Side-chain swaps in a minibinder against a Ruminococcus DUF6985 protein

The starting design is a 92-residue minibinder that rests its first two helices against a DUF6985 domain-containing protein from Ruminococcus sp. All structures and binding outcomes here are computed, and it would take experiments to confirm them.

Target sequence: MDGYYEGDFYSTLFEADMIVTIEDNTYINYAEKCIHNFNSITDSTIKFILEKCIDFFKDMYEQYSDDYDEDCSPENLTADNVLGDYIEGVAINIEKPQNNDISAYQIEFACPIDCPVCIIRNNEIVYIGENTDSSPWDNFDDKEKNYIKE

Starting binder: GLSLADAMRIINAFNREYIEEQLEEGKGTEEELKKEAREVKREILRYLYRNGILPSDFEFENFEEFLKSIPEDKLSEELRQKMLDFYRRENQ

Predicted complex (target, then binder):
Amino acid sequence: MDGYYEGDFYSTLFEADMIVTIEDNTYINYAEKCIHNFNSITDSTIKFILEKCIDFFKDMYEQYSDDYDEDCSPENLTADNVLGDYIEGVAINIEKPQNNDISAYQIEFACPIDCPVCIIRNNEIVYIGENTDSSPWDNFDDKEKNYIKE
Amino acid sequence: GLSLADAMRIINAFNREYIEEQLEEGKGTEEELKKEAREVKREILRYLYRNGILPSDFEFENFEEFLKSIPEDKLSEELRQKMLDFYRRENQ
């Protein structure tokens, strides 16, 4: 089956309409659970995600500074100023569930430098780090760097 | 080539200058102008995502080709021309 399904939903935490994608229509009810879960993320959890994204940006900018303009510097970013001006939440990606009791999804961002991805399972942030063909159902123990481990 | 991240950097730089100019002309508050600029950027990002350009290692040939790829209902011809003029000035 070629193609995918997408919809829109409003995220109060990201203050924007976001896109949800699924690969086919066999798990629409599951996707709705994931959207509900995403919209139930607490302020403290979103702040943690944004702080770890900032840590990612600082590492990327420091390692690859020759590739980036000075105006992309993440030096003064905080969880209170990074959203909108530096990072945008664009979408959540949902794959066919391996367990219907676990709301697992990937948050996709857009950034002026390389972006991290963020994987959520229910109330747990499982991974924040480089995008290397990640699935919400992957094992992240083997990843070289997972920014949640600080 | 021009990555999406490169295009975002150019748009962000354009937005900073554009907002300052609009403020000097009394065309809104800083909050209003930043919100409007963010909405334009978000419309572009949503369009690119829905058309399979995000997330990817896709590269545009240059910023002019990037701007051409965005339909008029997502980026007005007035703003498109202003972004293009900004880009050309910065690359003289």
């Amino acid at each position: 089956m070629d193609g995918y399904y997408e919809g829109d939903f409003y995220s109060t935490l990201f203050e924007a309409d976001m896109i949800v994608t699924i690969e086919d229509n066999t798990y629409i009810n599951y996707a709705e659970k994931c959207i509900h879960n995403f919209n139930s993320i607490t302020d403290s959890t979103i702040k943690f995600i944004l702080e770890k994204c900032i840590d990612f940006f600082k590492d990327m900018y420091e390692q690859y500074s020759d590739d980036y303009d000075e105006d992309c510097s993440p030096e003064n970013l905080t969880a209170d100023n990074v959203l909108g001006d530096y990072i945008e939440g664009v979408a959540i990606n949902i794959e066919k569930p391996q367990n219907n009791d676990i709301s697992a999804y990937q948050i996709e961002f857009a950034c002026p430098i390389d972006c991290p991805v963020c994987i959520i399972r229910n109330n747990e942030i499982v991974y924040i780090g480089e995008n290397t063909d990640s699935s919400p159902w992957d094992n992240f123990d083997d990843k070289e760097k997972n920014y949640i481990k600080e | 080539g021009l990555s999406l991240a490169d295009a975002m950097r150019i748009i962000n730089a354009f937005n900073r200058e554009y907002i300052e100019e609009q403020l000097e002309e009394g065309k809104g508050t800083e909050e209003e102008l930043k919100k409007e600029a963010r909405e334009v950027k978000r419309e572009i990002l949503r369009y690119l995502y829905r058309n399979g350009i995000l997330p990817s290692d896709f590269e545009f040939e240059n910023f002019e080709e990037f701007l051409k790829s965005i339909p008029e209902d997502k980026l007005s011809e007035e703003l498109r021309q202003k972004m293009l003029d900004f880009y050309r000035r910065e690359n003289q």

On binder helix 1, Ala5 lies against target Ile113, and Arg9 against target Cys72 and Pro112, all in loops. Helix 2 crosses the target's strands. Its Arg38 and Arg42 form salt bridges with target Glu88, while Leu45 touches target Glu88 and Ala110. Farther along, binder Arg46 and Arg50 pair with target Asp8, and Tyr49 covers a patch around target Ile19 and Val90. Each candidate is made from the baseline, the best design so far, and compared with it. Swapped residues always belong to the binder.

1. After the swap of Tyr49 to Met, the binder is predicted to bind more loosely. The tyrosine lies across target Ile19, Thr21, Val90 and Ala91 and hydrogen-bonds to Asn93. With methionine, no reliable binding pose emerges. A flexible chain probably substitutes poorly for a broad ring with a polar tip. The starting design remains the baseline.

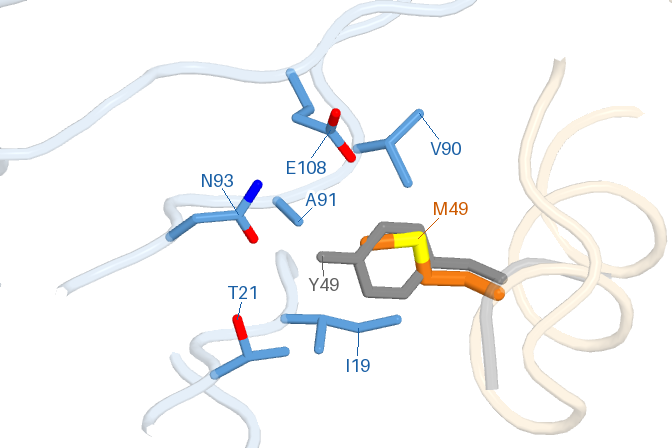
Tyr49 to Met, overlaid on the earlier pose, with the old side chain gray, the new one orange, and target residues including Ile19, Val90 and Asn93 blue. Only one of the repeated predictions is pictured each time, with dashes for its possible hydrogen bonds; the text follows the consensus of the predictions, so the two can differ.

2. With Arg42 to Glu, the interface is expected to become weaker. The arginine forms a salt bridge with target Glu88, touches Ala16 and hydrogen-bonds to the backbone of Asp17 and Gly89. The variant cannot be placed with confidence. Glutamate cannot donate those hydrogen bonds, and its acidic neighbours plausibly repel it. The swap is dropped.

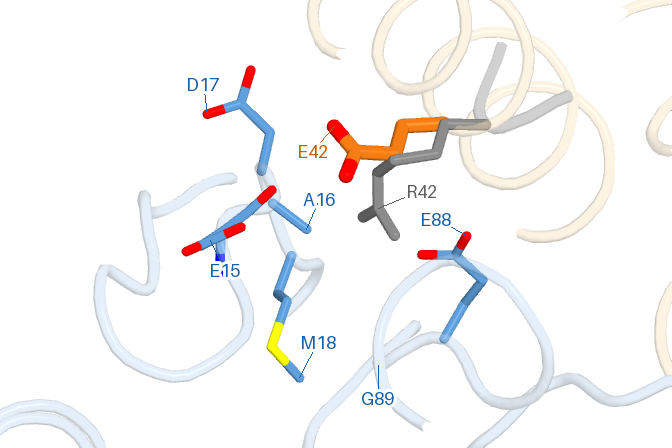
Arg42 to Glu, beside target Ala16, Asp17, Glu88 and Gly89.

3. Pro55 to Ala leaves the design, by prediction, about as good a binder as before. The proline, in a loop after helix 2, touches target Glu108, whereas alanine makes no lasting contact. Binder Tyr49 now packs against Glu108 and hydrogen-bonds to it, and binder Leu54 reaches target Val90, which may offset the loss. The baseline is unchanged.

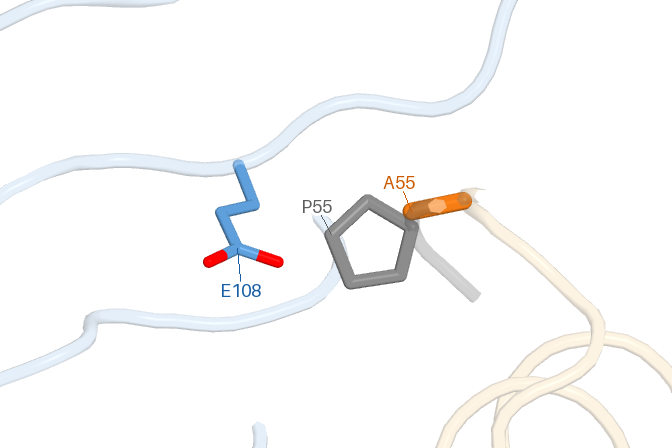
Pro55 to Ala, with target Glu108.

4. Against the target, the Arg42 to Gln variant is predicted to perform far better than the baseline. Glutamine gives up the salt bridge with target Glu88 but still lies against that residue and hydrogen-bonds to it. Its backbone bonding moves from target Asp17 and Gly89 to Glu15, and binder Tyr49 gains contact with target Glu108. The shorter, neutral amide seems to fit this spot better, so an acidic neighbour need not call for a positive charge. This candidate becomes the baseline.

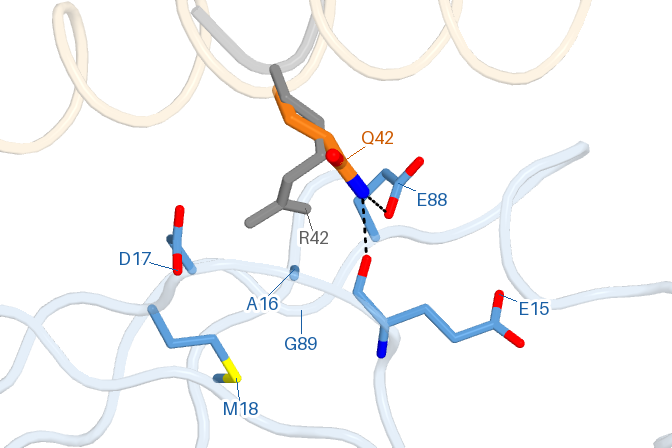
Arg42 to Gln, among target Glu15, Asp17, Glu88 and Gly89.

5. After Lys35 to Glu, the binder is expected to bind much as before. Neither side chain at this helix 2 position keeps hold of the target, which probably explains why reversing the charge matters so little. Lys35 stays.

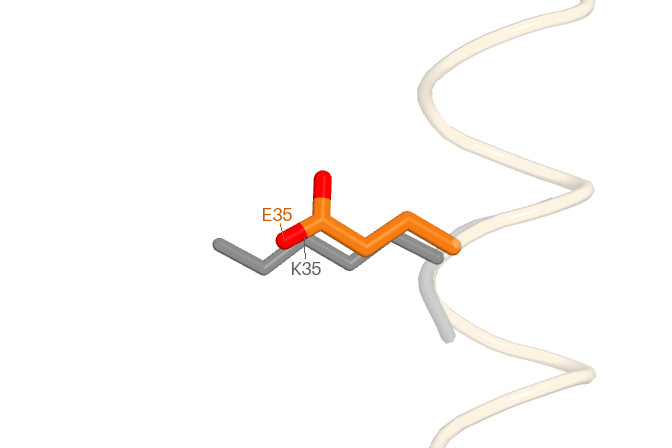
Lys35 to Glu, with no target residue near enough to draw.

6. Under Arg9 to Val, Leu45 to Met and Arg46 to Glu, the modelled interface becomes much weaker. In the baseline, Arg9 touches target Cys72 and bonds to the Pro112 backbone, Leu45 sits against target Glu88 and Ala110, and Arg46 lies along target Asp17 and Ile19, bonding to the former's backbone. The variant has no dependable pose. A new carboxylate beside Asp17 is a plausible problem, but the three effects cannot be separated. None of the swaps is kept.

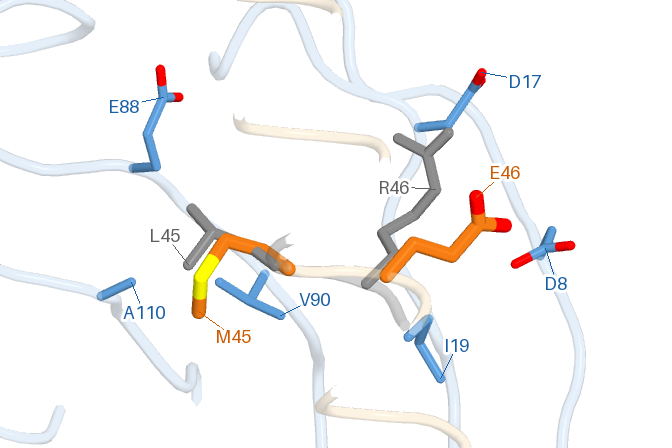
Arg46 to Glu and Leu45 to Met, overlaid on the earlier pose, near target Asp17, Ile19, Glu88 and Ala110.

7. Arg46 to Lys leaves the predicted binding about equally good. Lysine keeps the packing against target Asp17 and Ile19 but loses the hydrogen bond to the Asp17 backbone. This suggests that the hydrocarbon stretch of the side chain matters more here than that bond. The baseline retains arginine.

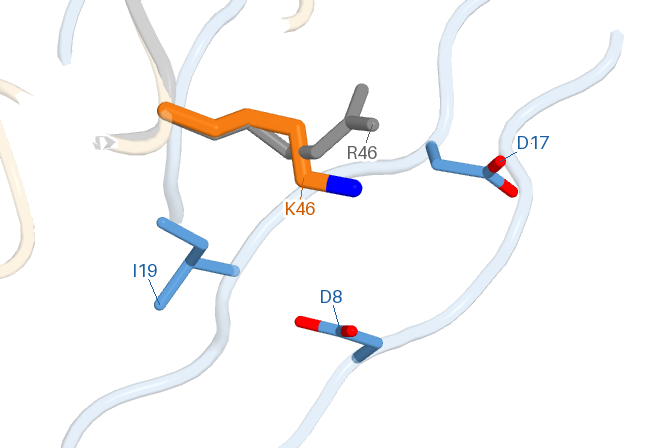
Arg46 to Lys, with target Asp8, Asp17 and Ile19.

8. The variant with Met8 to Glu, Tyr49 to His and Pro55 to Val is computed to perform far worse than the baseline. Met8 rests on target Ala110 and Cys111, which glutamate only grazes. His49 keeps target Ile19, Val90 and Ala91 and hydrogen-bonds to Glu108, but loses Thr21. Val55 hardly reaches target Glu108. The binder also shifts, and its Arg9 lets go of target Pro112. Putting a charge on a nonpolar patch may be costly, though no swap is isolated. The candidate is set aside.

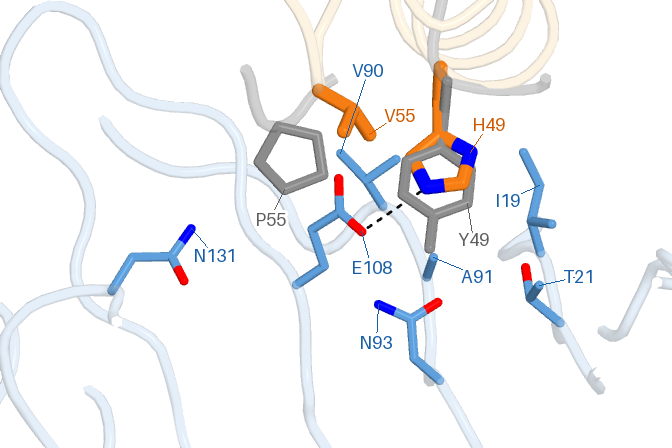
Tyr49 to His and Pro55 to Val, near target Ile19, Thr21, Val90 and Glu108.

9. After Gln42 to Tyr, the binder is predicted to bind far more loosely. Glutamine hydrogen-bonds to target Glu88 and the Glu15 backbone, while the tyrosine variant settles into no convincing pose. Tyrosine can donate a hydrogen bond too, but its bulky, rigid ring presumably cannot adapt to this site as glutamine or even arginine can. Gln42 stays.

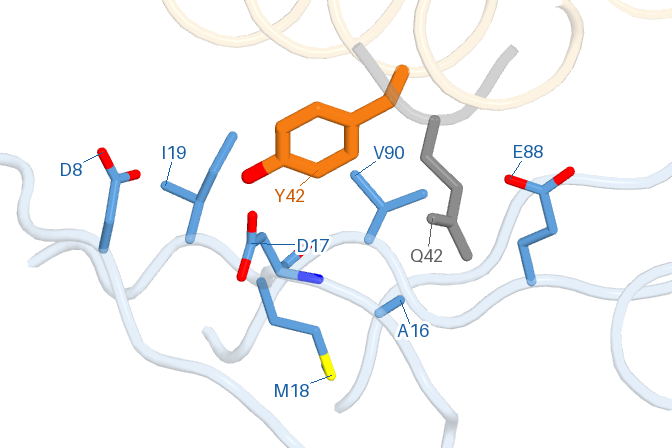
Gln42 to Tyr, among target Ala16, Asp17, Ile19 and Glu88.

10. With Met8 to Glu, Lys41 to Tyr and Tyr49 to Arg, the interface is expected to become much weaker. The swaps replace the methionine on target Ala110 and Cys111, the lysine bonded to the target's Gly84 backbone, and the ring over target Ile19 and Val90. The resulting pose is too uncertain to read. Charged groups may suit those largely nonpolar patches badly, but the blame cannot be apportioned. The baseline holds.

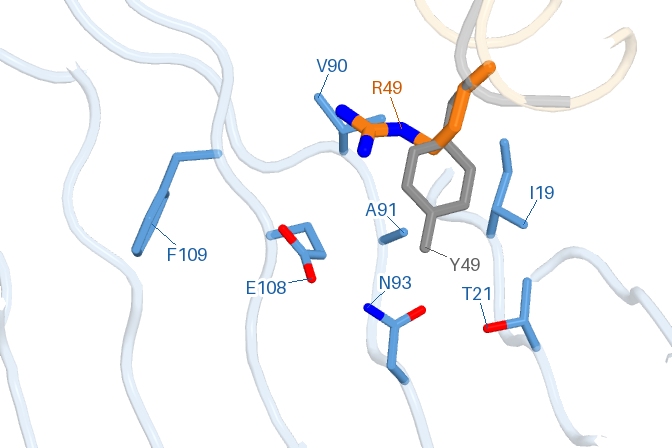
Tyr49 to Arg, overlaid on the earlier pose, near target Ile19, Val90, Ala91 and Glu108.

11. Together, Ile11 to Leu, Arg16 to Lys and Arg46 to Leu leave the design a stronger binder by prediction. On helix 1, position 11 has no stable target contact before or after, and position 16 loses only a glancing touch on target Asp71. Leu46 packs against target Asp17 and Ile19 without arginine's backbone bond. Elsewhere, binder Leu4 reaches target Ala110, binder Arg9 trades target Pro112 for a salt bridge with Asp69, and binder Tyr49 loses target Thr21. Leucine's fit agrees with candidate 7, but the gain could also come from the rearranged helix 1 contacts. All three swaps enter the baseline.

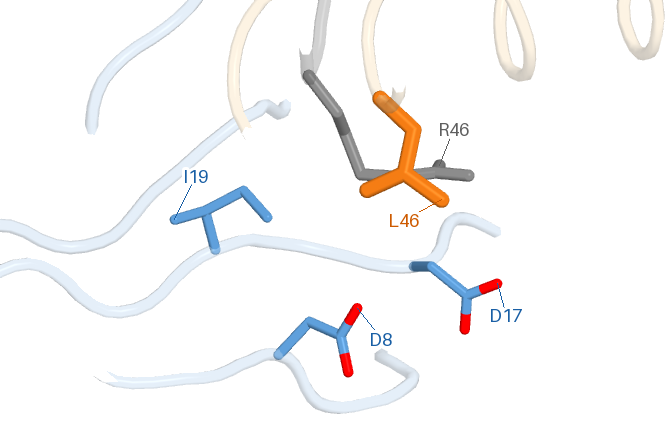
Arg46 to Leu, with target Asp8, Asp17 and Ile19.

12. Against the target, the variant with Leu4 to Phe, Arg38 to Met and Pro55 to Arg is predicted to perform far worse than the baseline. Phe4 still touches target Ala110, and Arg55 only brushes target Tyr4 and Glu108. Met38 keeps target Gly84 but lacks arginine's salt bridges with Glu15 and Glu88 and its bond to the Phe14 backbone. Binder Asn12 and Gln42 lose their backbone bonds to target Tyr86 and Glu15. New contacts, including a salt bridge from binder Lys41 to target Glu88, apparently do not compensate. Position 38 loses most directly, making it a suspect, though an unproven one. The swaps are discarded.

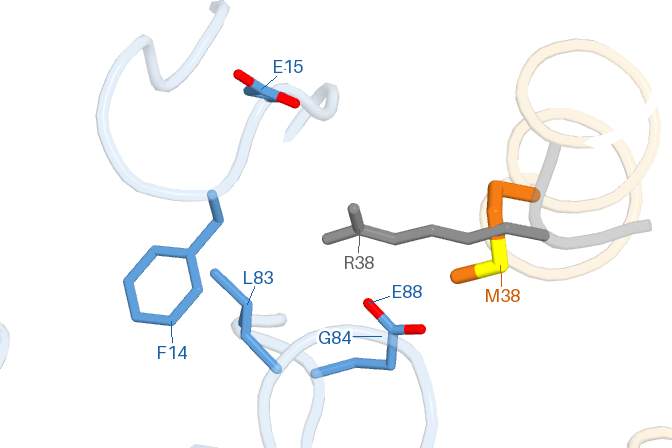
Arg38 to Met, among target Phe14, Glu15, Gly84 and Glu88.

13. After Asn12 to Phe, the binder is expected to bind much more loosely. The asparagine on helix 1 hydrogen-bonds to the backbone of target Tyr86. Phenylalanine cannot, and lies against target Asp71, Cys72 and Pro112 instead. Binder Arg9 regains Pro112, but binder Ala5 and Met8 lose it, and Leu4 leaves target Ala110. The ring seems to cost both a specific bond and the close seating of the helix. Asn12 stays.

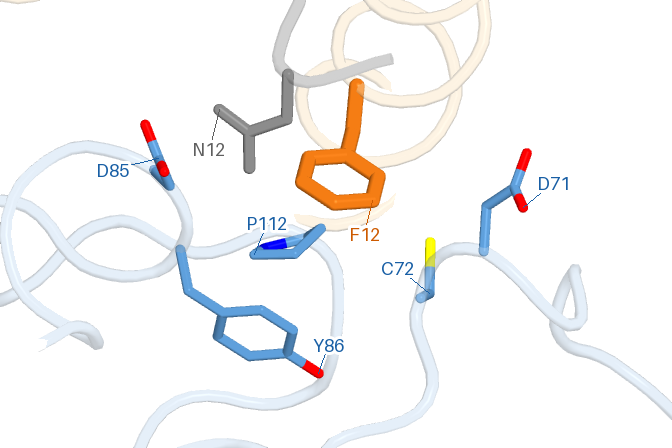
Asn12 to Phe, near target Asp71, Cys72, Tyr86 and Pro112.

14. Under Ala5 to Tyr, Asn12 to Ile and Gln42 to His, the computed interface becomes far weaker. Tyr5 keeps target Ile113 but exchanges Pro112 for Asp114. Ile12 touches target Pro112 and lacks the Tyr86 bond. His42 still bonds to target Glu88, though its backbone partner moves from Glu15 to Asp17. Binder Arg9 also loses its salt bridge with target Asp69, and binder Glu43 comes near the like-charged target Asp17. The missing Tyr86 bond echoes candidate 13, but any of the swaps may contribute. None is carried forward.

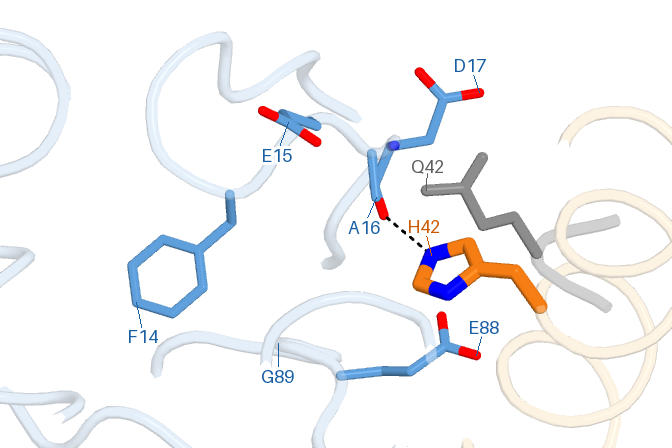
Gln42 to His, beside target Glu15, Ala16, Asp17 and Glu88.

15. Arg38 to Asp leaves the design a far weaker binder by prediction. The arginine bridges target Glu15 and Glu88, rests on Gly84 and bonds to the Phe14 backbone. With aspartate, no trustworthy pose is found. A short, negative side chain would forfeit those bonds and probably be repelled by the glutamates. The baseline stands.

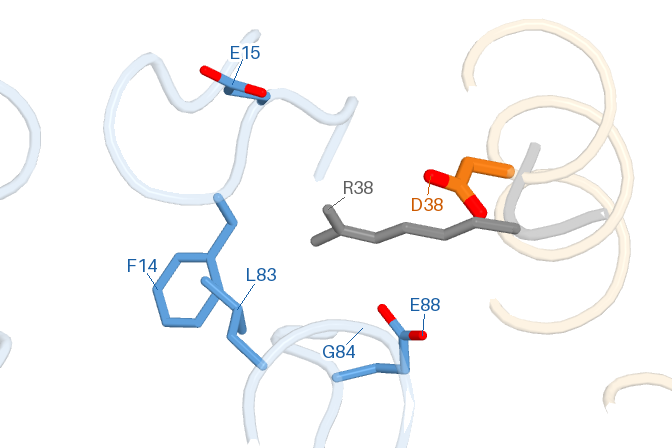
Arg38 to Asp, among target Phe14, Glu15, Gly84 and Glu88.

The best design overall is candidate 11, which carries Ile11 to Leu, Arg16 to Lys, Arg42 to Gln and Arg46 to Leu. It is predicted to bind far better than the start, and its interface is modelled with confidence.

Final binder: GLSLADAMRILNAFNKEYIEEQLEEGKGTEEELKKEAREVKQEILLYLYRNGILPSDFEFENFEEFLKSIPEDKLSEELRQKMLDFYRRENQ

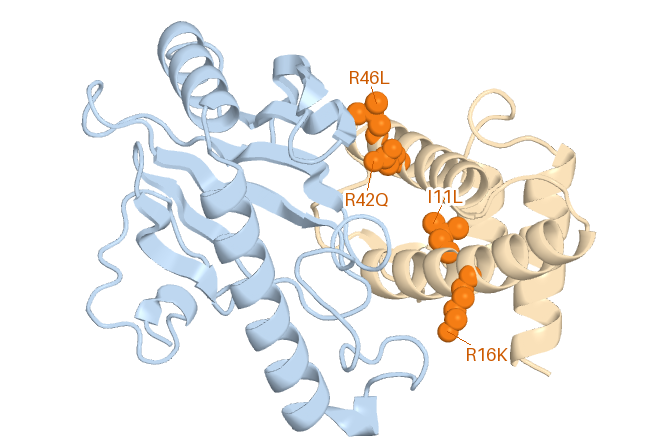
The final complex, with the target pale blue, the binder pale orange and the side chains that differ from the start as orange spheres.

The predictions favor a binder that meets this acidic target with well-placed hydrogen-bond donors and covers its nonpolar patches. On binder helix 2, that means arginine at 38 between target Glu15 and Glu88, glutamine's neutral amide at 42, and tyrosine at 49 over target Val90 and Glu108. Position 46 appears to need mainly a hydrocarbon stretch against target Asp17 and Ile19. On helix 1, the predictions favor asparagine at 12, bonded to the target's Tyr86 backbone. Binder Leu4, Ala5, Met8 and Leu45 supply nonpolar packing around target Ala110 to Ile113, and binder Arg9 and Arg50 pair with target aspartates, although none of these is tested alone. Binder positions 35 and 55 tolerate glutamate and alanine respectively. The predictions argue against acidic side chains at 38 or 42, bulky rings at 12 or 42, and giving up the tyrosine at 49.